Replacements in a nanobody against a phage tail collar domain-containing protein

The target is a bacterial phage tail collar domain-containing protein: MSQPYVGEVRSVGFTFAPPGYFKCDGSLKPISEYEALYTLIGTTYGGDGVNTFAVPDLRGRMVVHQGTGQGLSTRTMGQIGGTESVTLTTQTIPAHTHTAFGTAATGNAASPNGALLAAPVDVTTPATTVTQWVPNTASLNLQTIDPGTIQPVGNSLPHENRMSFLTINYIIAWSGIFPSFN

The starting binder is a nanobody of 123 residues: QLQLVETGGGLVKPGGSLRLSCVVSGFILRRHVMAWVRQAPGKELEWVSSIASSLGQTYYEDSVKGRFTISTDNAKNTLYLQMSSLKPEDTAVYYCARADAFGGPSVENFQHWGQGTQVTVSS

The predicted pose of the binder on its target:
Amino acid sequence: MSQPYVGEVRSVGFTFAPPGYFKCDGSLKPISEYEALYTLIGTTYGGDGVNTFAVPDLRGRMVVHQGTGQGLSTRTMGQIGGTESVTLTTQTIPAHTHTAFGTAATGNAASPNGALLAAPVDVTTPATTVTQWVPNTASLNLQTIDPGTIQPVGNSLPHENRMSFLTINYIIAWSGIFPSFN
Amino acid sequence: QLQLVETGGGLVKPGGSLRLSCVVSGFILRRHVMAWVRQAPGKELEWVSSIASSLGQTYYEDSVKGRFTISTDNAKNTLYLQMSSLKPEDTAVYYCARADAFGGPSVENFQHWGQGTQVTVSS
Repeated sequence: MSQPYVGEVRSVGFTFAPPGYFKCDGSLKPISEYEALYTLIGTTYGGDGVNTFAVPDLRGRMVVHQGTGQGLSTRTMGQIGGTESVTLTTQTIPAHTHTAFGTAATGNAASPNGALLAAPVDVTTPATTVTQWVPNTASLNLQTIDPGTIQPVGNSLPHENRMSFLTINYIIAWSGIFPSFN
Repeated sequence: QLQLVETGGGLVKPGGSLRLSCVVSGFILRRHVMAWVRQAPGKELEWVSSIASSLGQTYYEDSVKGRFTISTDNAKNTLYLQMSSLKPEDTAVYYCARADAFGGPSVENFQHWGQGTQVTVSS
């Protein structure tokens, strides 16, 4: 079986890191003990670069190739992105409306509780015609009614922003052959 | 805080030899990939050679292979480039460089540079 390259990341189905590997859990490692791996990855994934460096942290993260794909954003080594959840805001909700209804039936209730807007009535003798509607065809001076008339709904709770997934482990080799570029 | 200081450049006739030195401070030389990069007049930067001291690995650009030797003296924190069989096309400013992580021979992979030393190969 061929030896791994130092710095090689592999997916594995078991829960431990074999000799010569670390789990990709973002842990700090002493540079003095793992100089070959440090020479390859530096502080790309963290550490102080004097005494310690970090391995990649792939817990809960997808792997993405660095660079710029056609029509895509640039990604750099060690970059972290994305969010596990998303909360809708007033700027991100689709445009929509709510229909208000009324009736031409003659009003007969003294309370708004459980009632609809209806045609007004004059109960005097002799009765007069009462109107309360105007066509939206003239230059009208529109005013707002009390904002308490329409109550807020929704809790601004986050929703899941993840694909369905299956968890396995990733390991990085700190021992093996040094990769060559010529 | 990091410093890389090149010395040893000069004028030499074709077929001659020079040894460039780069004294570093502010880091442990063996823990990083070190390189020599050169720039000929009117040309872009060209990677020449790299060394990964921690694994005893050396790398050379094809046109210098067999003529140049990269080495280190880790006790003196010094990088060397022994150049022999020099040609007029080797005329350039030679830079000492360090990579924070190993990214191959591309010049954009080196984040720390010296001031350069002039090498002129002329009759």

The site comprises the target's helical residues Ile31, Glu35, Ala36 and Tyr38 to Ile41, and two loop segments, Gly42 to Thr44 and Phe178 to Asn182. Numbering runs sequentially along each chain, not by an antibody scheme. All structures and binding effects here are computed predictions, not measurements. Each variant is made from the parent sequence, meaning the best design so far.

Problem. Would the R31Y, A52V variant bind more weakly than the parent sequence, or more strongly?

Solution. More weakly, by prediction. In the parent, binder Arg31 in CDR1 forms a salt bridge with target Glu35, and Ala52 in CDR2 rests against target Phe178. The variant cannot be placed reliably, so its contacts offer no explanation.

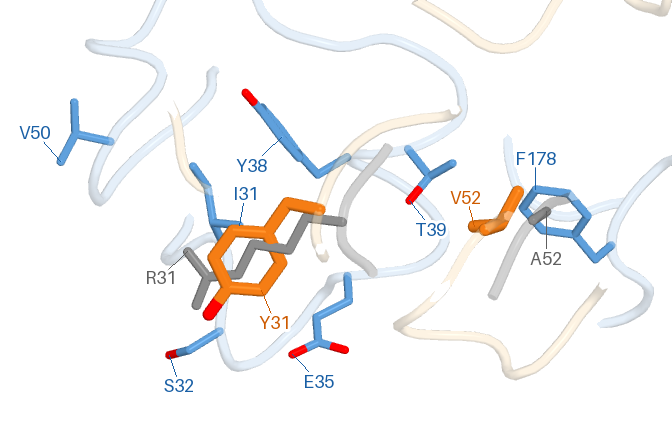
R31Y and A52V near target Glu35, Tyr38 and Phe178, with old side chains gray, new ones orange and target residues blue. The close-ups each come from a single predicted structure, whose polar contacts are dashed; the text follows the consensus of the predictions, so the two can differ.

Problem. Classify the effect of R31Y with V33L on affinity: enhancing, neutral or detrimental?

Solution. Enhancing, as modelled, and this becomes the parent sequence. Binder Tyr31 gives up the salt bridge but still lies against target Ile31, Glu35 and Tyr38 and keeps the backbone hydrogen bond to Thr39. Binder Leu33, like valine, only grazes target Thr39. Elsewhere, binder Leu55 and Phe102 gain contact with that threonine, while Tyr59 loses a hydrogen bond to the backbone of target Pro179. Closer packing may outweigh the lost polar contacts, though neither replacement can be credited alone.

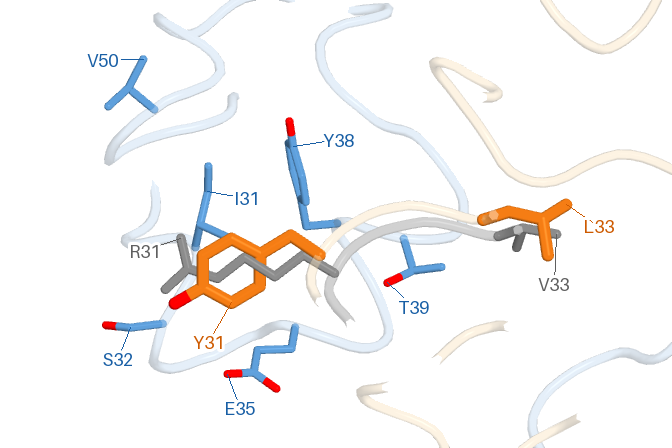
R31Y and V33L near target Ile31, Glu35, Tyr38 and Thr39.

Problem. Which label fits F102N with G104D: beneficial, detrimental or neutral?

Solution. Detrimental, by a large predicted margin. Binder Phe102 in CDR3 makes backbone hydrogen bonds with target Thr39 and Leu40 and nestles among Leu40, Phe178 and Phe181. Binder Gly104 brushes that last ring. No dependable pose emerges, plausibly because an amide and a carboxylate suit this hydrophobic patch poorly.

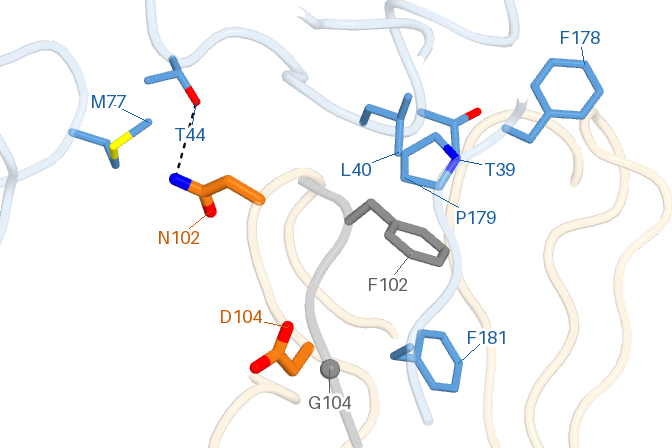
F102N and G104D near target Leu40, Phe178 and Phe181.

Problem. Does R30E with D100T give better affinity than the parent sequence has?

Solution. No, predicted affinity is far poorer. Binder Arg30 in CDR1 forms a salt bridge with target Glu35, while Asp100 in CDR3 skims target Ile41 to Thr43. Glutamate could turn attraction into repulsion, but the variant's placement is too uncertain to tell.

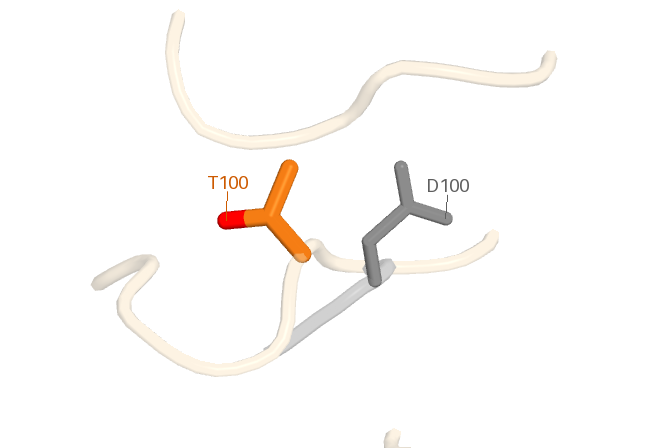
D100T overlaid on the parent's pose, with no target residue near enough to draw.

Problem. Is the nanobody a worse binder after L33S and G104L?

Solution. Yes, it is predicted to bind much worse, with no trustworthy pose. Binder Leu33 and Gly104 make only glancing contact with target Thr39 and Phe181, respectively, which does not explain so large a loss. Altered loop shapes are one possibility.

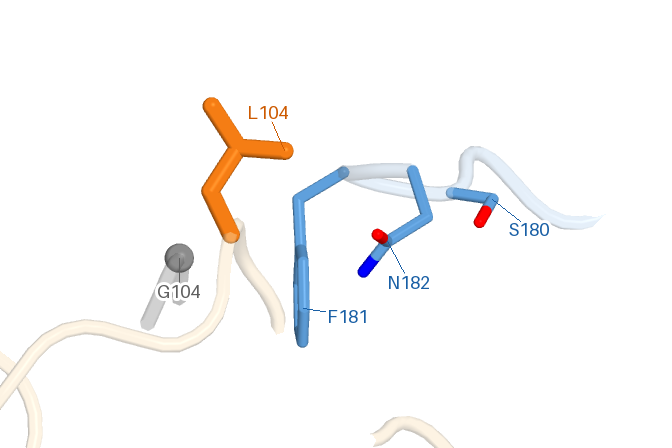
G104L overlaid on the parent's pose near target Ser180, Phe181 and Asn182.

Problem. Would the R30I, A101Q variant bind more weakly or more strongly?

Solution. Far more weakly, by prediction. Isoleucine cannot keep the salt bridge to target Glu35, and glutamine puts a long polar side chain where binder Ala101 meets target Ile41. Either could matter, and the new contacts cannot be modelled reliably.

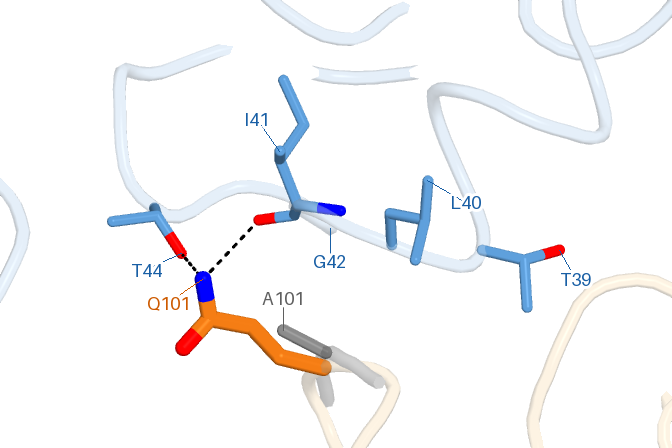
A101Q near target Leu40, Ile41 and Thr44.

Problem. Is Y59S with A101H enhancing, neutral or detrimental?

Solution. Detrimental, as computed. Binder Tyr59 in CDR2 lies against target Phe181 and Asn182, whereas serine just reaches Asn182. Binder His101 trades alanine's packing against target Ile41 for faint contacts there and nearby. Looser packing at both positions probably contributes.

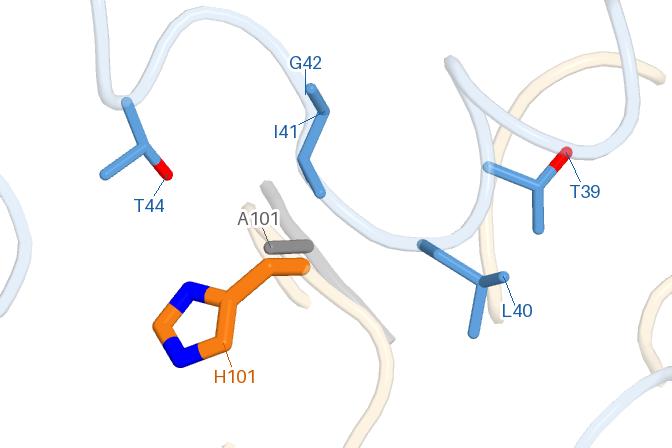
A101H near target Thr39, Leu40, Ile41 and Thr44.

Problem. Which label fits H32R with L33H: beneficial, detrimental or neutral?

Solution. Strongly detrimental, in the prediction. Binder His32 leans on target Tyr38, and binder Leu33 lightly touches target Thr39. Adding a charge and a polar ring may disturb CDR1, but no reliable pose supports a firmer explanation.

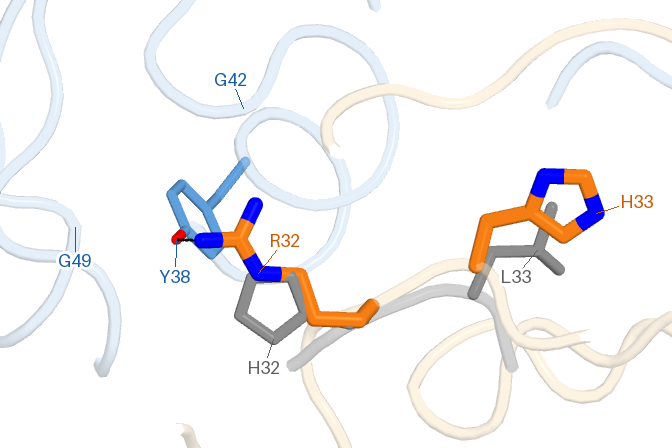
H32R and L33H near target Tyr38 and Gly42.

Problem. Does Y59A with F102E improve on the affinity of the parent sequence?

Solution. No, expected affinity is far poorer, and the pose is unresolved. The binder loses two aromatic rings that contact target Phe181. Glutamate at position 102 would also be costly to bury beside target Leu40 and Phe178.

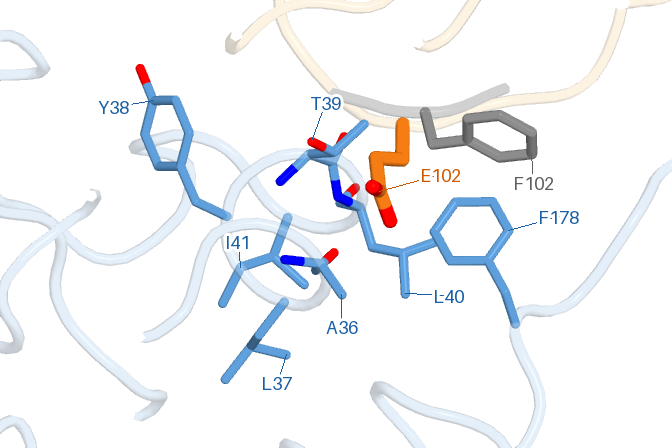
F102E overlaid on the parent's pose near target Thr39, Leu40 and Phe178.

Problem. Is the nanobody a worse binder after A101Y and P105V?

Solution. No, it is predicted to bind about the same, so the parent sequence stays. In CDR3, Tyr101 keeps alanine's contact with target Ile41, and Val105 keeps proline's with target Phe181. Binder Ser54 and Phe102 lose contact with target Glu35 and Thr39, respectively. Both replaced positions seem to have some latitude when their packing survives.

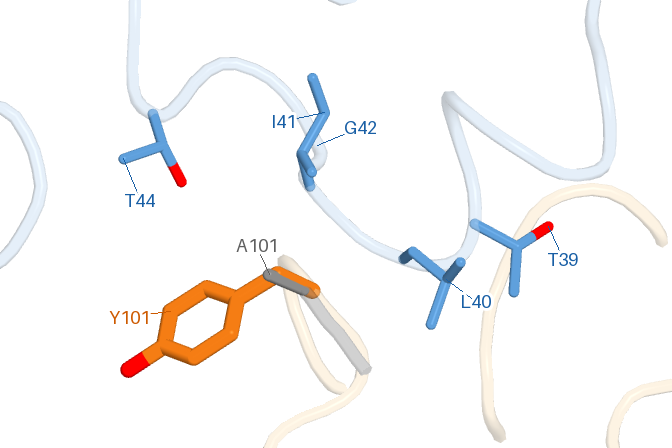
A101Y near target Leu40, Ile41 and Thr44.

Problem. Would the F102I, P105M variant bind more weakly or more strongly?

Solution. More weakly, as modelled. Binder Ile102 loses the ring's contact with target Phe178 and the backbone hydrogen bond to Thr39. Binder Met105 reaches target Asn182 as well as Phe181, but framework Trp47 loses contact with Phe181. Hydrophobicity alone may not substitute for an aromatic ring's reach at position 102.

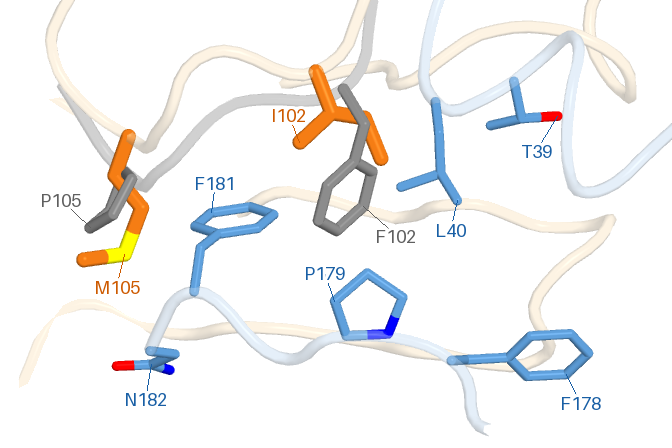
F102I and P105M near target Leu40, Phe178, Phe181 and Asn182.

Problem. Classify S53A with Q57R: enhancing, neutral or detrimental?

Solution. Neutral, by prediction, and neither is kept. Binder position 53 has no lasting target contact as serine or alanine. Binder Arg57 lies against target Phe178 as glutamine does, presumably through its aliphatic stem.

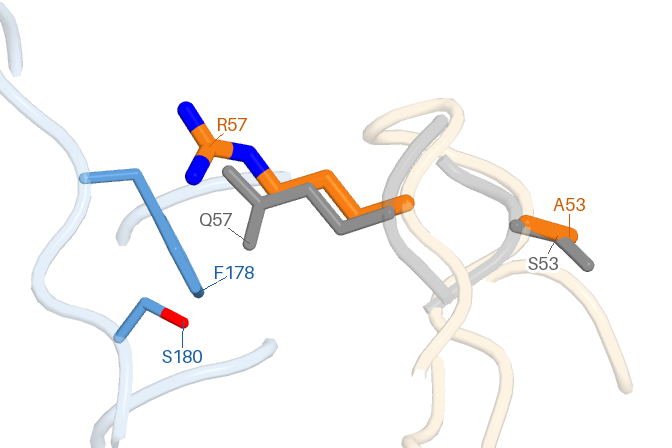
Q57R and S53A with target Phe178 and Ser180.

Problem. Which label fits Y31I with Q57L: beneficial, detrimental or neutral?

Solution. Beneficial, as computed, and both enter the parent sequence. Binder Ile31 no longer reaches target Ile31 but retains the contacts with Glu35, Tyr38 and Thr39. Binder His32 gains a hydrogen bond to target Tyr38, while binder Trp47 and Ser54 lose contact with target Phe181 and Glu35. Binder Leu57 offers target Phe178 a fully nonpolar partner in place of glutamine. That match or the new hydrogen bond may account for the gain.

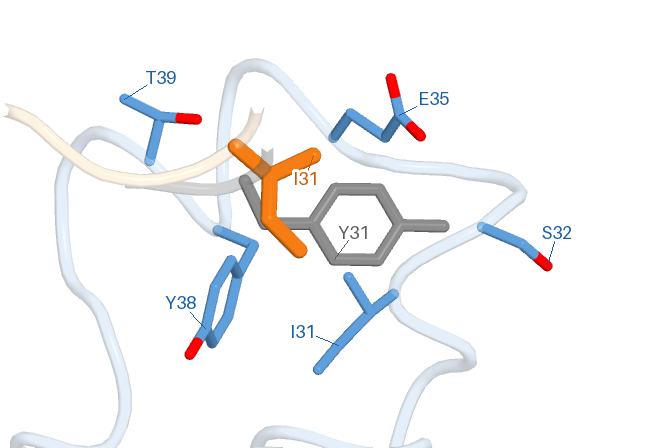
Y31I near target Ile31, Glu35, Tyr38 and Thr39.

Problem. Does I28T with F102Y give better affinity than the parent sequence has?

Solution. No, predicted affinity is poorer. Binder Tyr102 keeps both backbone hydrogen bonds and adds a hydrogen bond to the backbone of target Phe181, but loses packing against Thr39. Binder position 28 makes no steady contact before or after. The contacts do not clearly explain the decline.

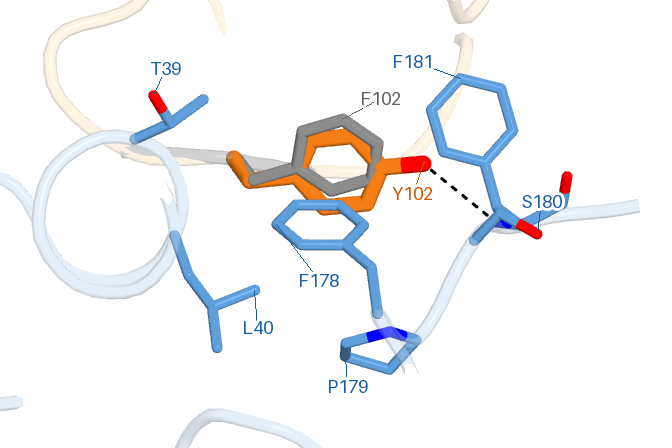
F102Y near target Thr39, Leu40, Phe178 and Phe181.

Problem. Is the nanobody a worse binder after R30A and L57G?

Solution. Yes, it is expected to bind far worse, and it cannot be placed with confidence. Alanine cannot form the salt bridge with target Glu35, and glycine has no side chain to cover target Phe178, so both ends of the site probably lose support.

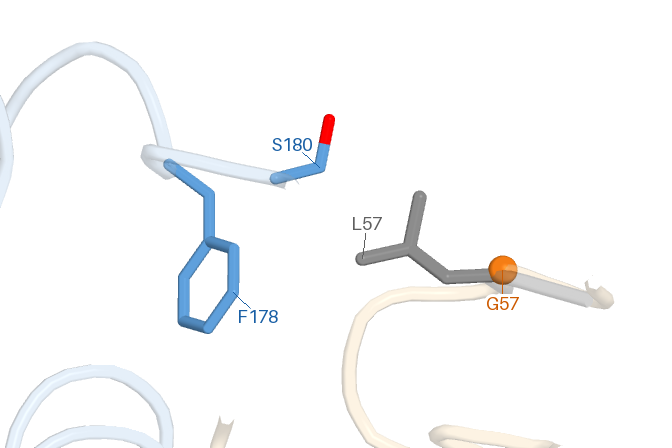
L57G overlaid on the parent's pose near target Phe178 and Ser180.

Problem. Would the A52V, F102Y variant bind more weakly or more strongly?

Solution. More strongly, by prediction, and it becomes the parent sequence. Binder Val52 presses against target Thr39, which alanine only grazes. Binder Tyr102 again trades packing against that threonine for a hydrogen bond to the backbone of target Phe181, and binder Leu55 loses contact with target Ala36 and Thr39. Both replacements fare worse in their earlier pairings, so context appears to matter. Valine may supply the packing that tyrosine gives up, although neither is tested alone.

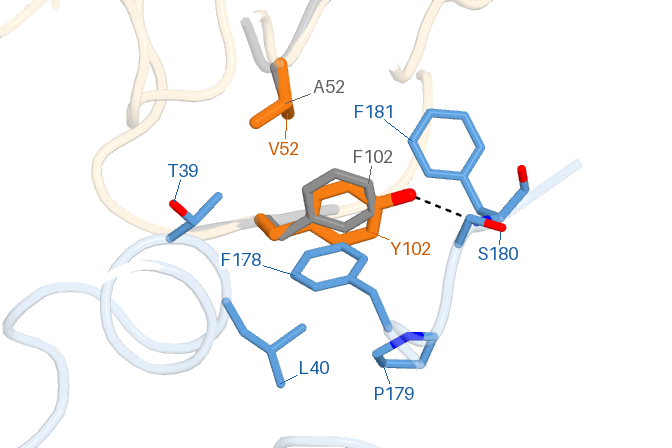
F102Y and A52V near target Thr39, Leu40, Phe178 and Phe181.

Problem. Is Y59F with Y102G enhancing, neutral or detrimental?

Solution. Severely detrimental, as modelled, with no credible pose. Binder position 59, beside target Phe181, loses only a hydroxyl. Position 102 loses the whole ring that spans target Leu40, Phe178, Ser180 and Phe181, which seems the likelier cause.

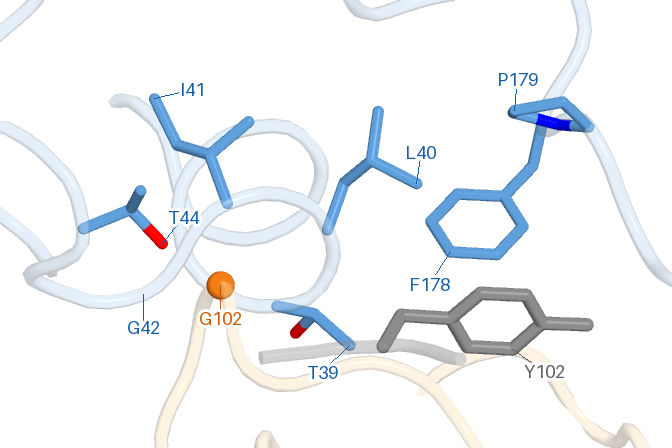
Y102G overlaid on the parent's pose near target Thr39, Leu40 and Phe178.

The best design carries R31I, V33L, A52V, Q57L and F102Y, and is predicted to bind far better than the start, with a confidently modelled interface: QLQLVETGGGLVKPGGSLRLSCVVSGFILRIHLMAWVRQAPGKELEWVSSIVSSLGLTYYEDSVKGRFTISTDNAKNTLYLQMSSLKPEDTAVYYCARADAYGGPSVENFQHWGQGTQVTVSS

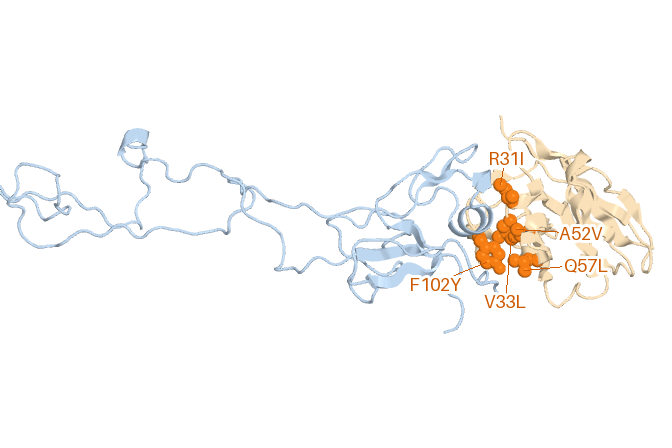
The final complex, with the target pale blue, the binder pale orange and side chains that differ from the start as orange spheres.

The predictions favor an aromatic residue at binder position 102, with its backbone bonded to target Thr39 and Leu40 and its ring among Leu40, Phe178 and Phe181. Tyrosine does well there when binder Val52 covers target Thr39. Around this center, they favor binder Leu55 and Leu57 against target Phe178, binder Tyr59 and Pro105 against target Phe181, and a residue at binder position 101 that stays snug against target Ile41. Along the target helix, they favor binder Arg30 paired with target Glu35, and a nonpolar side chain at binder position 31 joining His32 against target Tyr38.

Because replacements come in pairs, individual preferences are inferences. The predictions argue against small, charged or other nonaromatic residues at binder position 102, against giving up Arg30 or Gly104, against polar residues at position 33, and against shrinking positions 57 and 59 to very small side chains.